# Side-chain changes in a nanobody against a thioesterase

The target is a thioesterase/thiol ester dehydrase-isomerase from Betaproteobacteria.

Target sequence: MKNGLQPGATCARTLTVDRQRTIDFLGESLRIYATPELVRDIEQTCLDFVQGFLDDGESSVGAEVSVQHTGATPLGGEVRIHAEITAVDGRSVTFSVTADDAVERVCSGTHRRFIVDVERLRARVQKKTASMPAVA

Starting nanobody, numbered sequentially along the chain: DVQLVESGGGLVQAGGSLGLSCAASGTIASKNAMGWYRQAPGKQREMVATSFSFSSGVYADSAKGRFTISRDNAKNTVYLQMNSLKPEDTAVYYCNYSSWESGRPTKRYWGQGTQVTVSS

Predicted starting complex, target first:
């Protein structure tokens, strides 16, 4: 783990709410940014941010997401996600996150990721898979 | 594979300025980070500044306000402008390139290093 992962470091990303990012159950005129997609975008932003400071063979996995999605952004709207590292404790990295569209703040929340060695994680998952009941 | 060509470095008096550059060639990923780390004798290698292909740069506390990282994405080149240099900035400066694909681990490459010496 590199010393660039410190509280106060920030990263931002702008995206456009495309059709795949919208809810569809309220009809075409109410296609707005779906909360699960906002969560995915937050995770991707934090993943990419952390990854620039990791050693060879490392990545990170999500451990916790807490968001308040407080504004609707329509299809085609731009959203800016801002992430700040607020704590680093061993291999655990905690973020404060916000998101804004052109009109207002639409999200505030937190996210936590664990830094992992991918080969060690693969071995752990393979051991668990070998212990799982066979699928008929 | 990625190759890094560093330039800059040298001897400068305290209070002076120096610019470093690093050009990356080879297979360049769209998601990458480029920047500088430094290692003084008897000390661990430490991050100085990092520039992301998709976001603004991150600086070590010792570099904030004195150093500026910038990048030219068309040339895959990053620059470190170092101002108000102090004898404590004396170190070998290493260019670093790291990249990843979604869901895959980081790949990281290092330059051979360039000496920066700040005389009092």
């Amino acid at each position: 783990m590199k010393n660039g992962l410190q509280p106060g470091a920030t990263c931002a990303r702008t995206l456009t709410v495309d059709r795949q990012r919208t809810i569809d159950f309220l009809g075409e005129s109410l296609r707005i940014y779906a909360t699960p997609e906002l969560v995915r975008d937050i995770e991707q932003t934090c993943l990419d941010f952390v990854q620039g400071f990791l050693d060879d063979g490392e990545s990170s996995v999500g451990a916790e997401v807490s968001v308040q999605h407080t504004g609707a952004t329509p299809l085609g709207g731009e959203v800016r996600i801002h992430a700040e590292i607020t704590a680093v404790d061993g291999r655990s990295v905690t973020f404060s996150v916000t998101a804004d569209d052109a009109v207002e703040r639409v999200c505030s929340g937190t996210h936590r990721r664990f830094i992992v060695d991918v080969e060690r994680l693969r071995a752990r998952v393979q051991k668990k898979t070998a212990s799982m009941p066979a699928v008929a | 594979d990625v190759q890094l060509v560093e330039s800059g470095g040298g001897l400068v008096q305290a209070g002076g300025s120096l610019g470093l550059s690093c050009a990356a060639s080879g297979t360049i990923a769209s998601k990458n980070a480029m920047g500088w780390y430094r290692q003084a004798p008897g000390k661990q290698r430490e991050m100085v500044a990092t520039s992301f292909s998709f976001s603004s740069g991150v600086y070590a506390d010792s570099a904030k306000g004195r150093f500026t990282i910038s990048r030219d994405n068309a040339k895959n080149t990053v620059y470190l402008q170092m101002n108000s240099l102090k004898p404590e900035d004396t170190a070998v400066y290493y260019c670093n390139y790291s990249s990843w694909e979604s869901g895959r681990p980081t790949k990281r490459y290092w330059g051979q290093g360039t000496q920066v010496t700040v005389s009092s």

Every structure and outcome here is a computed view of the interface, and none has been measured at the bench.

Design 1. Phe54Met replaces a ring in the binder's CDR2 that rests against target Cys11 and Asp48. The prediction is that binding is sharply down. The model cannot place this variant reliably, so there are no new contacts to inspect, but a flexible methionine may be a poor substitute for a flat, rigid ring.

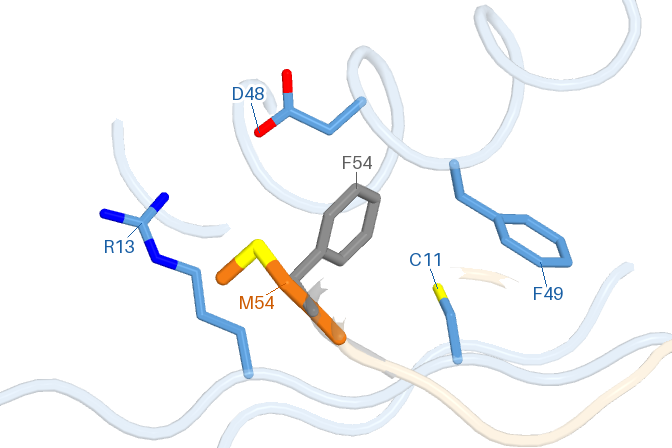
Phe54Met, with the old side chain in gray, the new one in orange, and target Cys11, Arg13, Asp48 and Phe49 in blue. In every panel, a dashed line is a polar contact in that particular model; the text goes by what most predictions agree on, which may be fewer bonds.

Design 2. Phe54Tyr/Ser98Asp, again made on the starting design, adds a hydroxyl to that ring and replaces a CDR3 serine that hydrogen-bonds to the backbone of target Gly52. For this variant, predicted binding deteriorates badly. No trustworthy complex emerges, and this design alone cannot tell us how the changes share the blame.

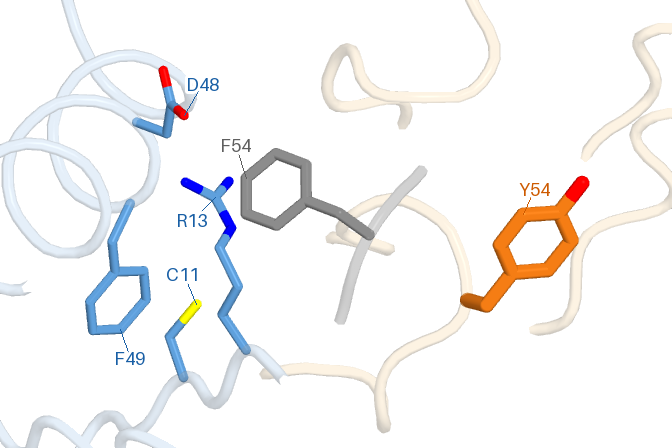
Phe54Tyr laid onto the earlier pose, with target Cys11, Arg13, Asp48 and Phe49.

Design 3. Ser102Arg puts a long, positive side chain where the binder's CDR3 only grazes target Gln44. With it present, the binder's hold is expected to loosen greatly. Its placement becomes uncertain, and the serine's faint contact does not explain so large a loss.

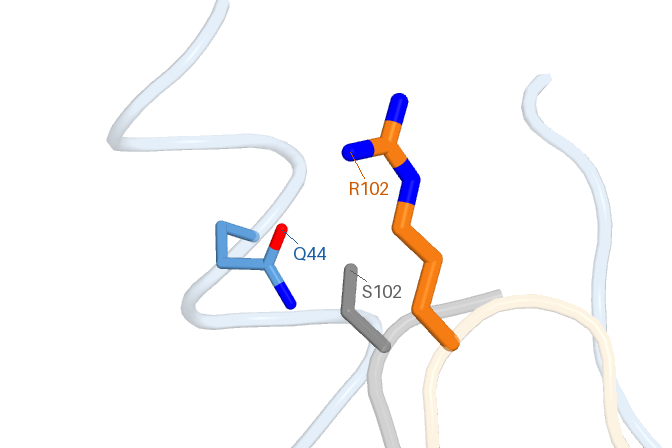
Ser102Arg laid onto the earlier pose, beside target Gln44.

Design 4. Phe54Ala cuts the ring lying on target Cys11 and Asp48 back to a methyl group. The calculation suggests poorer binding, again without a dependable structure. Lost nonpolar surface is a plausible cause, although size cannot be the whole story, since the larger methionine fares worse.

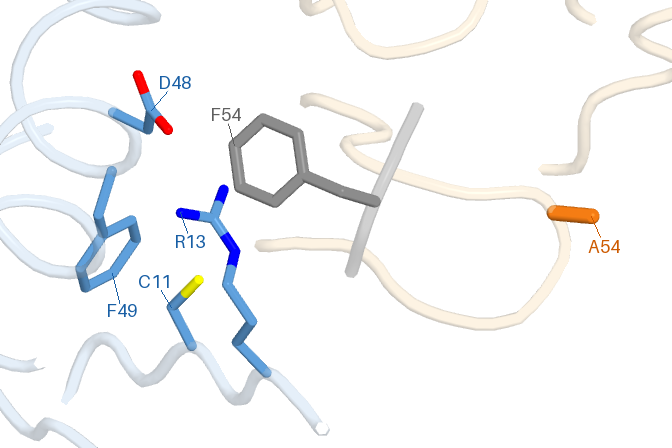
Phe54Ala laid onto the earlier pose, with target Cys11, Arg13, Asp48 and Phe49.

Design 5. Phe54Tyr now comes alone, at the same site against target Cys11 and Asp48. Predicted binding is down, the docking is unsettled, and the starting design remains the reference. The site may have no room or partner for a hydroxyl. The loss is milder than in design 2, which suggests that Ser98Asp does harm of its own there.

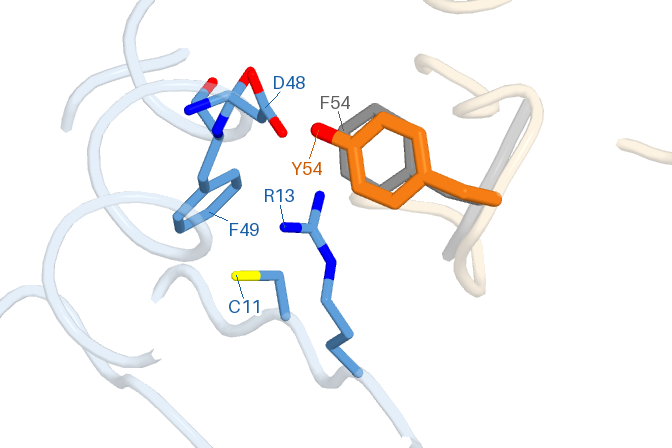
Phe54Tyr with target Cys11, Arg13, Asp48 and Phe49.

Design 6. Arg104His/Arg108Asn removes two CDR3 arginines. Binder Arg104 hydrogen-bonds through its backbone to target Gln51, while Arg108 bonds to target Gly52, Leu54 and Asp56 and lies against the positive Lys2. For this variant, modelled binding improves, and it becomes the reference. His104 makes no lasting contact, but Asn108 hydrogen-bonds to target Lys2, Asp56 and the Leu54 backbone. Binder Asn96 and Trp110 also engage that lysine, while Met47 loses a backbone bond to target Asn3. Relief of charge repulsion at Lys2 is an attractive explanation, though neither change is tested alone.

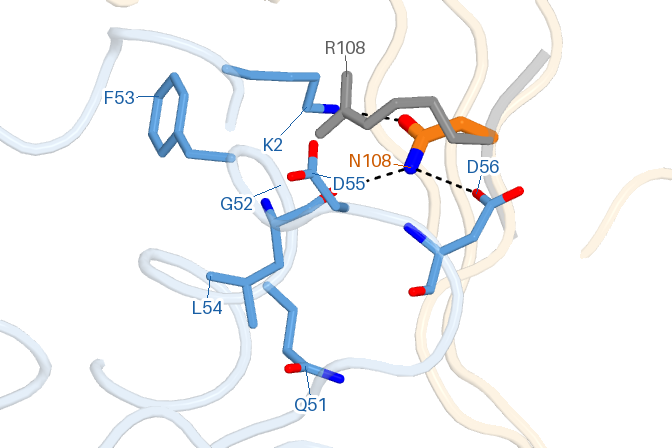
Arg108Asn with target Lys2 and the stretch from Gln51 to Asp56.

Design 7. Lys31Ile replaces a CDR1 lysine that leans on target Asp48 and forms a salt bridge with it. With isoleucine there, the hold is predicted to tighten, and the change joins the reference. Ile31 only brushes target Arg13 and Asp48, so new contacts hardly account for the gain. The lysine lies near target Arg13 in the starting model, and perhaps repulsion and the cost of shedding water outweigh its salt bridge.

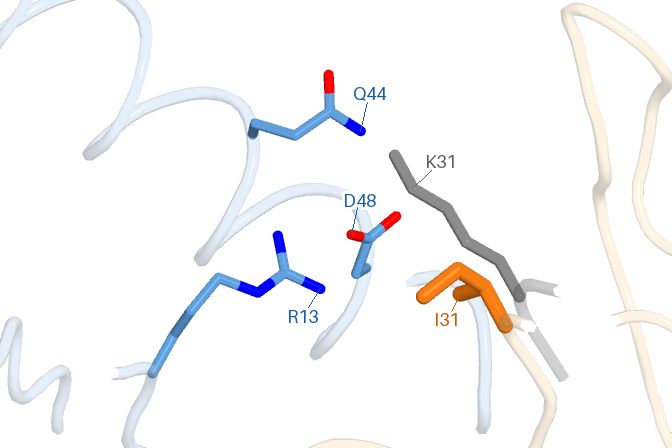
Lys31Ile with target Arg13, Gln44 and Asp48.

Design 8. Pro105Arg changes a CDR3 proline that sits against target Gly57 and Val118. Modelling suggests better binding, making this the new reference. Arg105 keeps both contacts and adds a salt bridge to target Glu119. Packing shifts elsewhere too, with binder Phe54 trading target Cys11 for Phe49 and binder Ile31 settling on target Asp48. The new charge pair is the likeliest source of the gain, since arginine's long stem can pack while its tip reaches the acid.

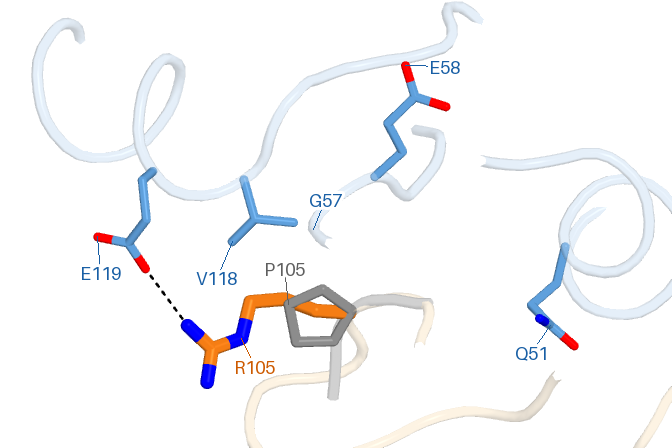
Pro105Arg with target Gly57, Val118 and Glu119.

Design 9. Ser55Leu enlarges a CDR2 serine that touches target Cys11 and hydrogen-bonds to the Ala12 backbone. Computed binding is far down. Leu55 reaches target Cys11, Arg13, Asp48 and Phe49, but the bond to Ala12 passes to binder Ser56, and binder Phe54 loses target Phe49. The extra bulk probably disturbs its neighbours, and leucine has no hydroxyl to offer the backbone.

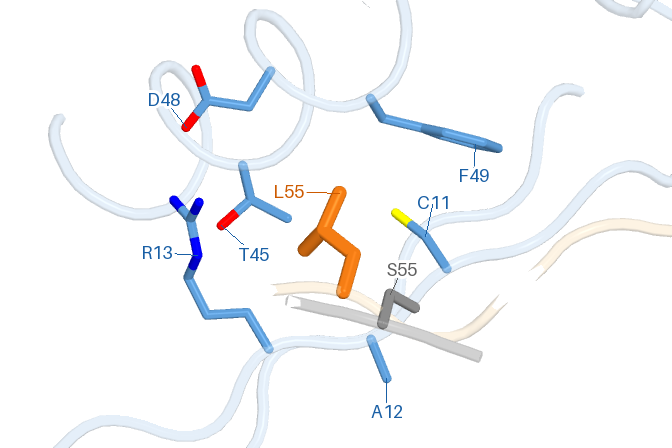
Ser55Leu with target Cys11, Ala12, Arg13, Asp48 and Phe49.

Design 10. Thr106Arg alters a CDR3 residue nestled among target Gln51, Leu54 and Asp55. The threonine pairs its main chain with target Gly57 and Glu58 and makes a further bond to the Glu58 backbone. For the arginine variant, predicted binding deteriorates severely. No reliable arrangement is found, plausibly because so long a side chain cannot fit where the two backbones meet.

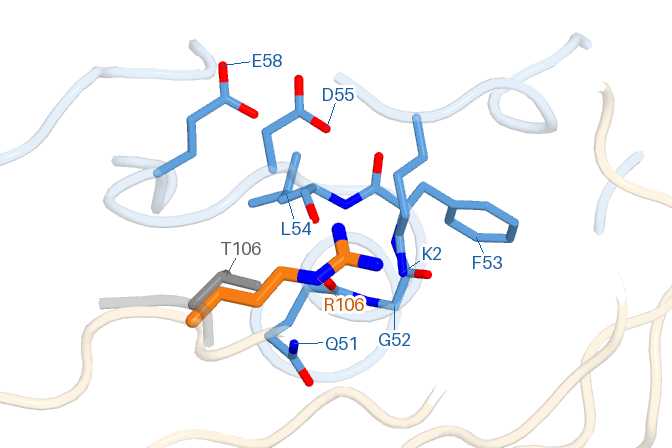
Thr106Arg laid onto the earlier pose, with target Gln51, Leu54, Asp55 and Glu58.

Design 11. Lys107Gln neutralizes the binder's next residue, which forms a salt bridge with target Asp56. With glutamine in place, the hold is expected to loosen markedly. Gln107 scarcely reaches the aspartate, and contacts shift around binder Phe54, Ser98 and Trp100. Polarity alone seems insufficient here: unlike the lysine at position 31, this one appears to be needed for its charge.

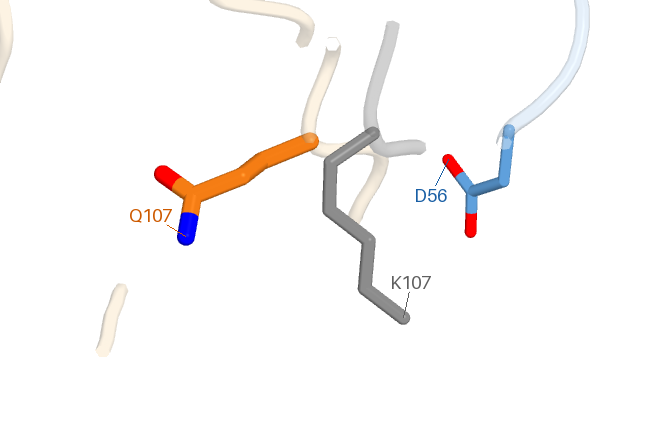
Lys107Gln beside target Asp56.

Design 12. Thr106Ser removes just a methyl group from the threonine lying against target Gln51, Leu54 and Asp55. The model suggests much poorer binding. Ser106 keeps the main-chain pairing and hydrogen-bonds to target Gln51, but of those packing partners it retains only Leu54. The methyl probably fills a small hollow, and threonine's branching may also steady the extended backbone.

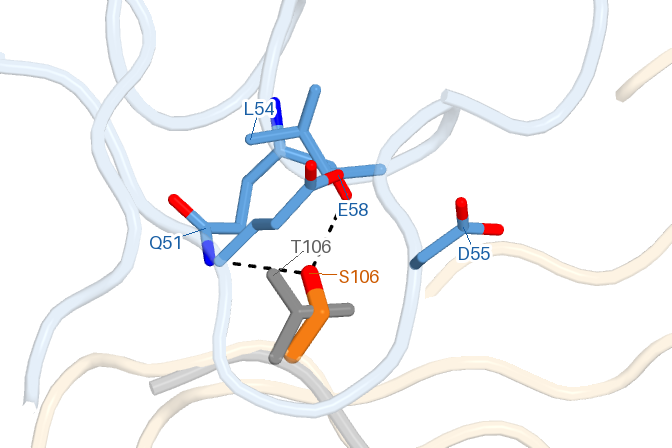
Thr106Ser with target Gln51, Leu54, Asp55 and Glu58.

Design 13. Ser98Glu replaces a binder serine that, in the current reference, hydrogen-bonds to target Gln51. Predicted binding falls steeply, and the model settles on no clear complex. Taken with the aspartate in design 2, this suggests that a larger, acidic side chain is hard to accommodate near the backbone carbonyls at the end of the target's helix.

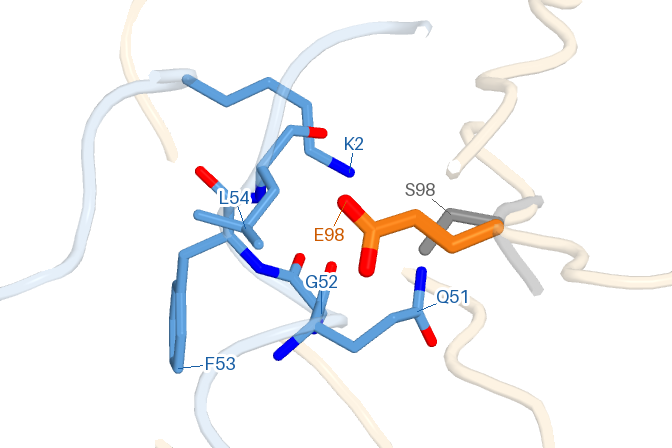
Ser98Glu laid onto the earlier pose, with target Lys2 and Gln51 through Leu54.

Design 14. Ser99Thr adds a methyl to a CDR3 serine in glancing contact with target Gln51. For this variant, modelled binding is essentially unchanged, and the reference stays. Thr99 hydrogen-bonds to Gln51 through its backbone, a contact that presumably depends little on the side chain.

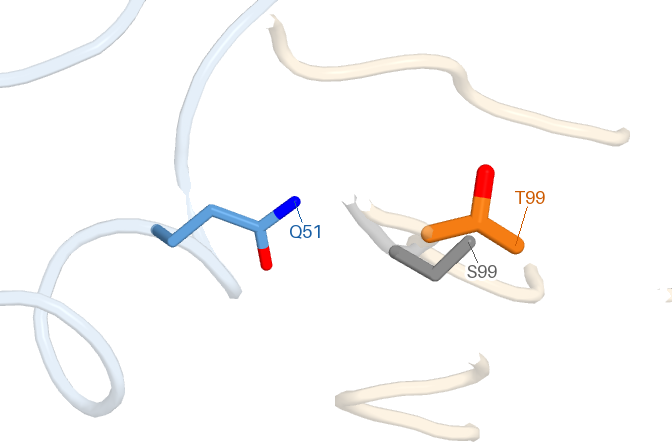
Ser99Thr beside target Gln51.

Design 15. Thr106Asn puts an amide in the threonine's place among target Gln51, Leu54 and Asp55. With it, the hold is predicted to loosen, though less than with serine or arginine. Asn106 preserves the main-chain pairing, rests on target Gln51 and Leu54 and bonds to their backbones, but loses Asp55 and the extra bond to Glu58. Being near threonine's size, it may fill the site tolerably without matching its shape.

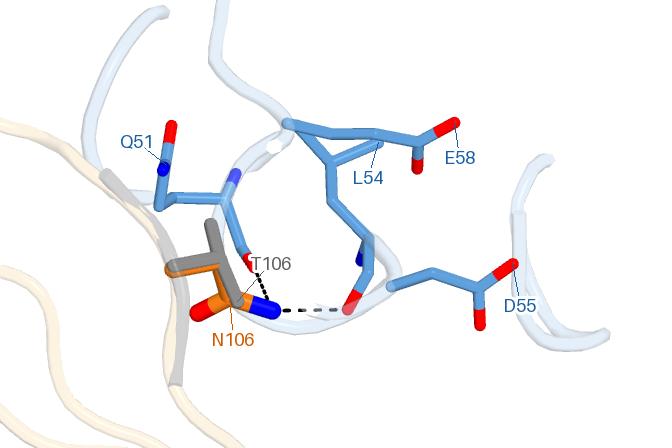
Thr106Asn with target Gln51, Leu54, Asp55 and Glu58.

Design 16. Ser55Phe sets an aromatic ring where the binder's serine meets target Cys11 and the Ala12 backbone. The calculation points to far poorer binding. Phe55 spreads over target Cys11, Ala12, Arg13, Thr45, Asp48 and Phe49, yet the hydrogen bond is gone, and binder Ile31 and Phe54 lose target Asp48 and Phe49, respectively. As with leucine, broader contact seems to come at the expense of a better-fitting arrangement.

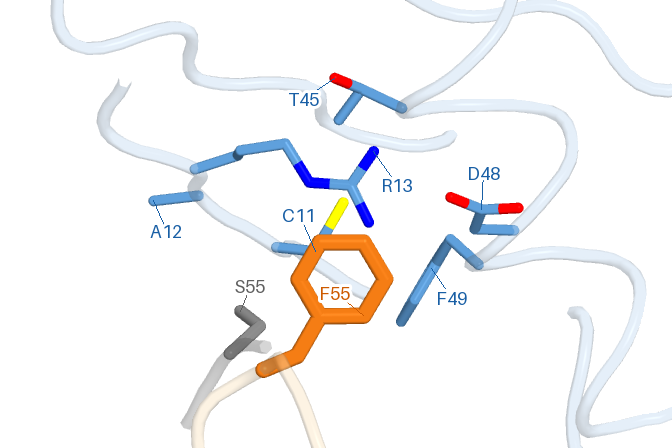
Ser55Phe with target Cys11, Ala12, Arg13, Thr45, Asp48 and Phe49.

Design 17. Ser99Leu brings a larger, nonpolar side chain to the binder position that skims target Gln51. Computed binding is flat, and the change is not kept. Leu99 makes the same backbone bond to Gln51 as threonine does, supporting the idea that this side chain matters little to the interface.

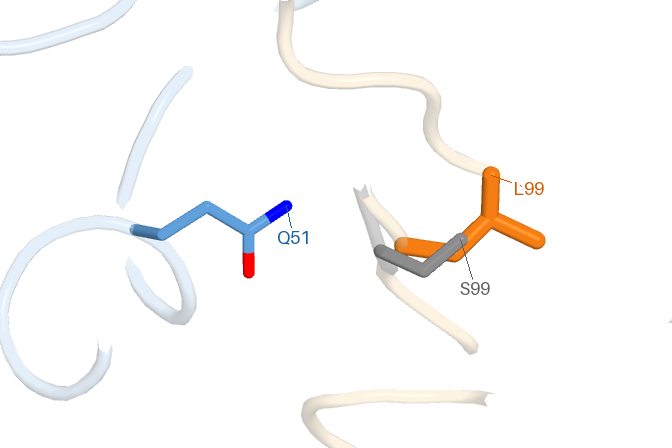
Ser99Leu beside target Gln51.

Design 18. Trp100Arg/His104Glu changes two CDR3 residues. In the reference, Trp100 lies on target Leu47, Gln51 and Ser59 and hydrogen-bonds to Asp48, while the His104 backbone now bonds to target Ser59. For this pair, predicted binding stays about level, so the reference stands. Arg100 still contacts target Leu47 and Gln51 and forms a salt bridge with Asp48, and Glu104 keeps the backbone bond. The charge pair may make up for the lost ring, although the two changes could also be offsetting each other.

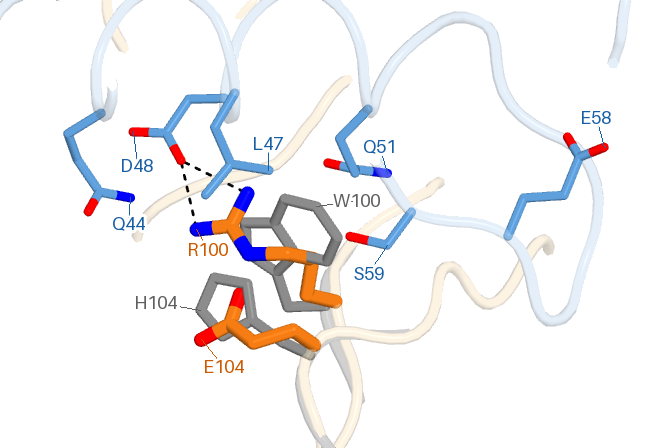
Trp100Arg/His104Glu with target Leu47, Asp48, Gln51 and Ser59.

The best overall is design 8, which carries Lys31Ile/Arg104His/Pro105Arg/Arg108Asn. Its interface is modelled with confidence, and it is predicted to bind far better than the starting nanobody.

Final sequence: DVQLVESGGGLVQAGGSLGLSCAASGTIASINAMGWYRQAPGKQREMVATSFSFSSGVYADSAKGRFTISRDNAKNTVYLQMNSLKPEDTAVYYCNYSSWESGHRTKNYWGQGTQVTVSS

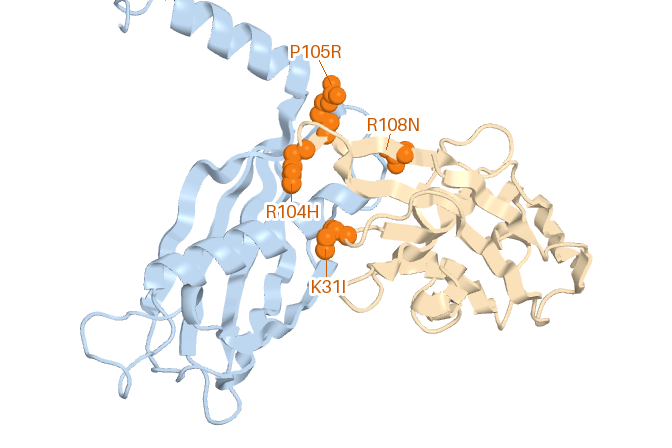
The whole final complex, with the target in pale blue, the binder in pale orange and the side chains that differ from the start as orange spheres.

The predictions favor a binder whose CDR3 pairs its backbone with target Gly57 and Glu58, with threonine at position 106 fitting against target Gln51, Leu54 and Asp55. They favor positive charge where it meets an acid, as with binder Arg105 at target Glu119 and binder Lys107 at target Asp56. Near the target's own positive residues they lean toward neutral side chains: isoleucine at 31 near Arg13, and asparagine at 108 beside Lys2, though the latter is seen only together with His104. In CDR2 they favor phenylalanine at 54 and a small, hydrogen-bonding serine at 55, while binder Phe52 and Val58, never varied, cover target Phe49 and Phe53.

The changes to avoid, on these predictions, are nonpolar bulk at binder position 55, an acid at 98, arginine at 102, loss of the charge at 107, and even close substitutes for Phe54 or Thr106. Position 99 tolerates threonine or leucine, and positions 100 and 104 accept arginine and glutamate together, but none of these brings a predicted gain.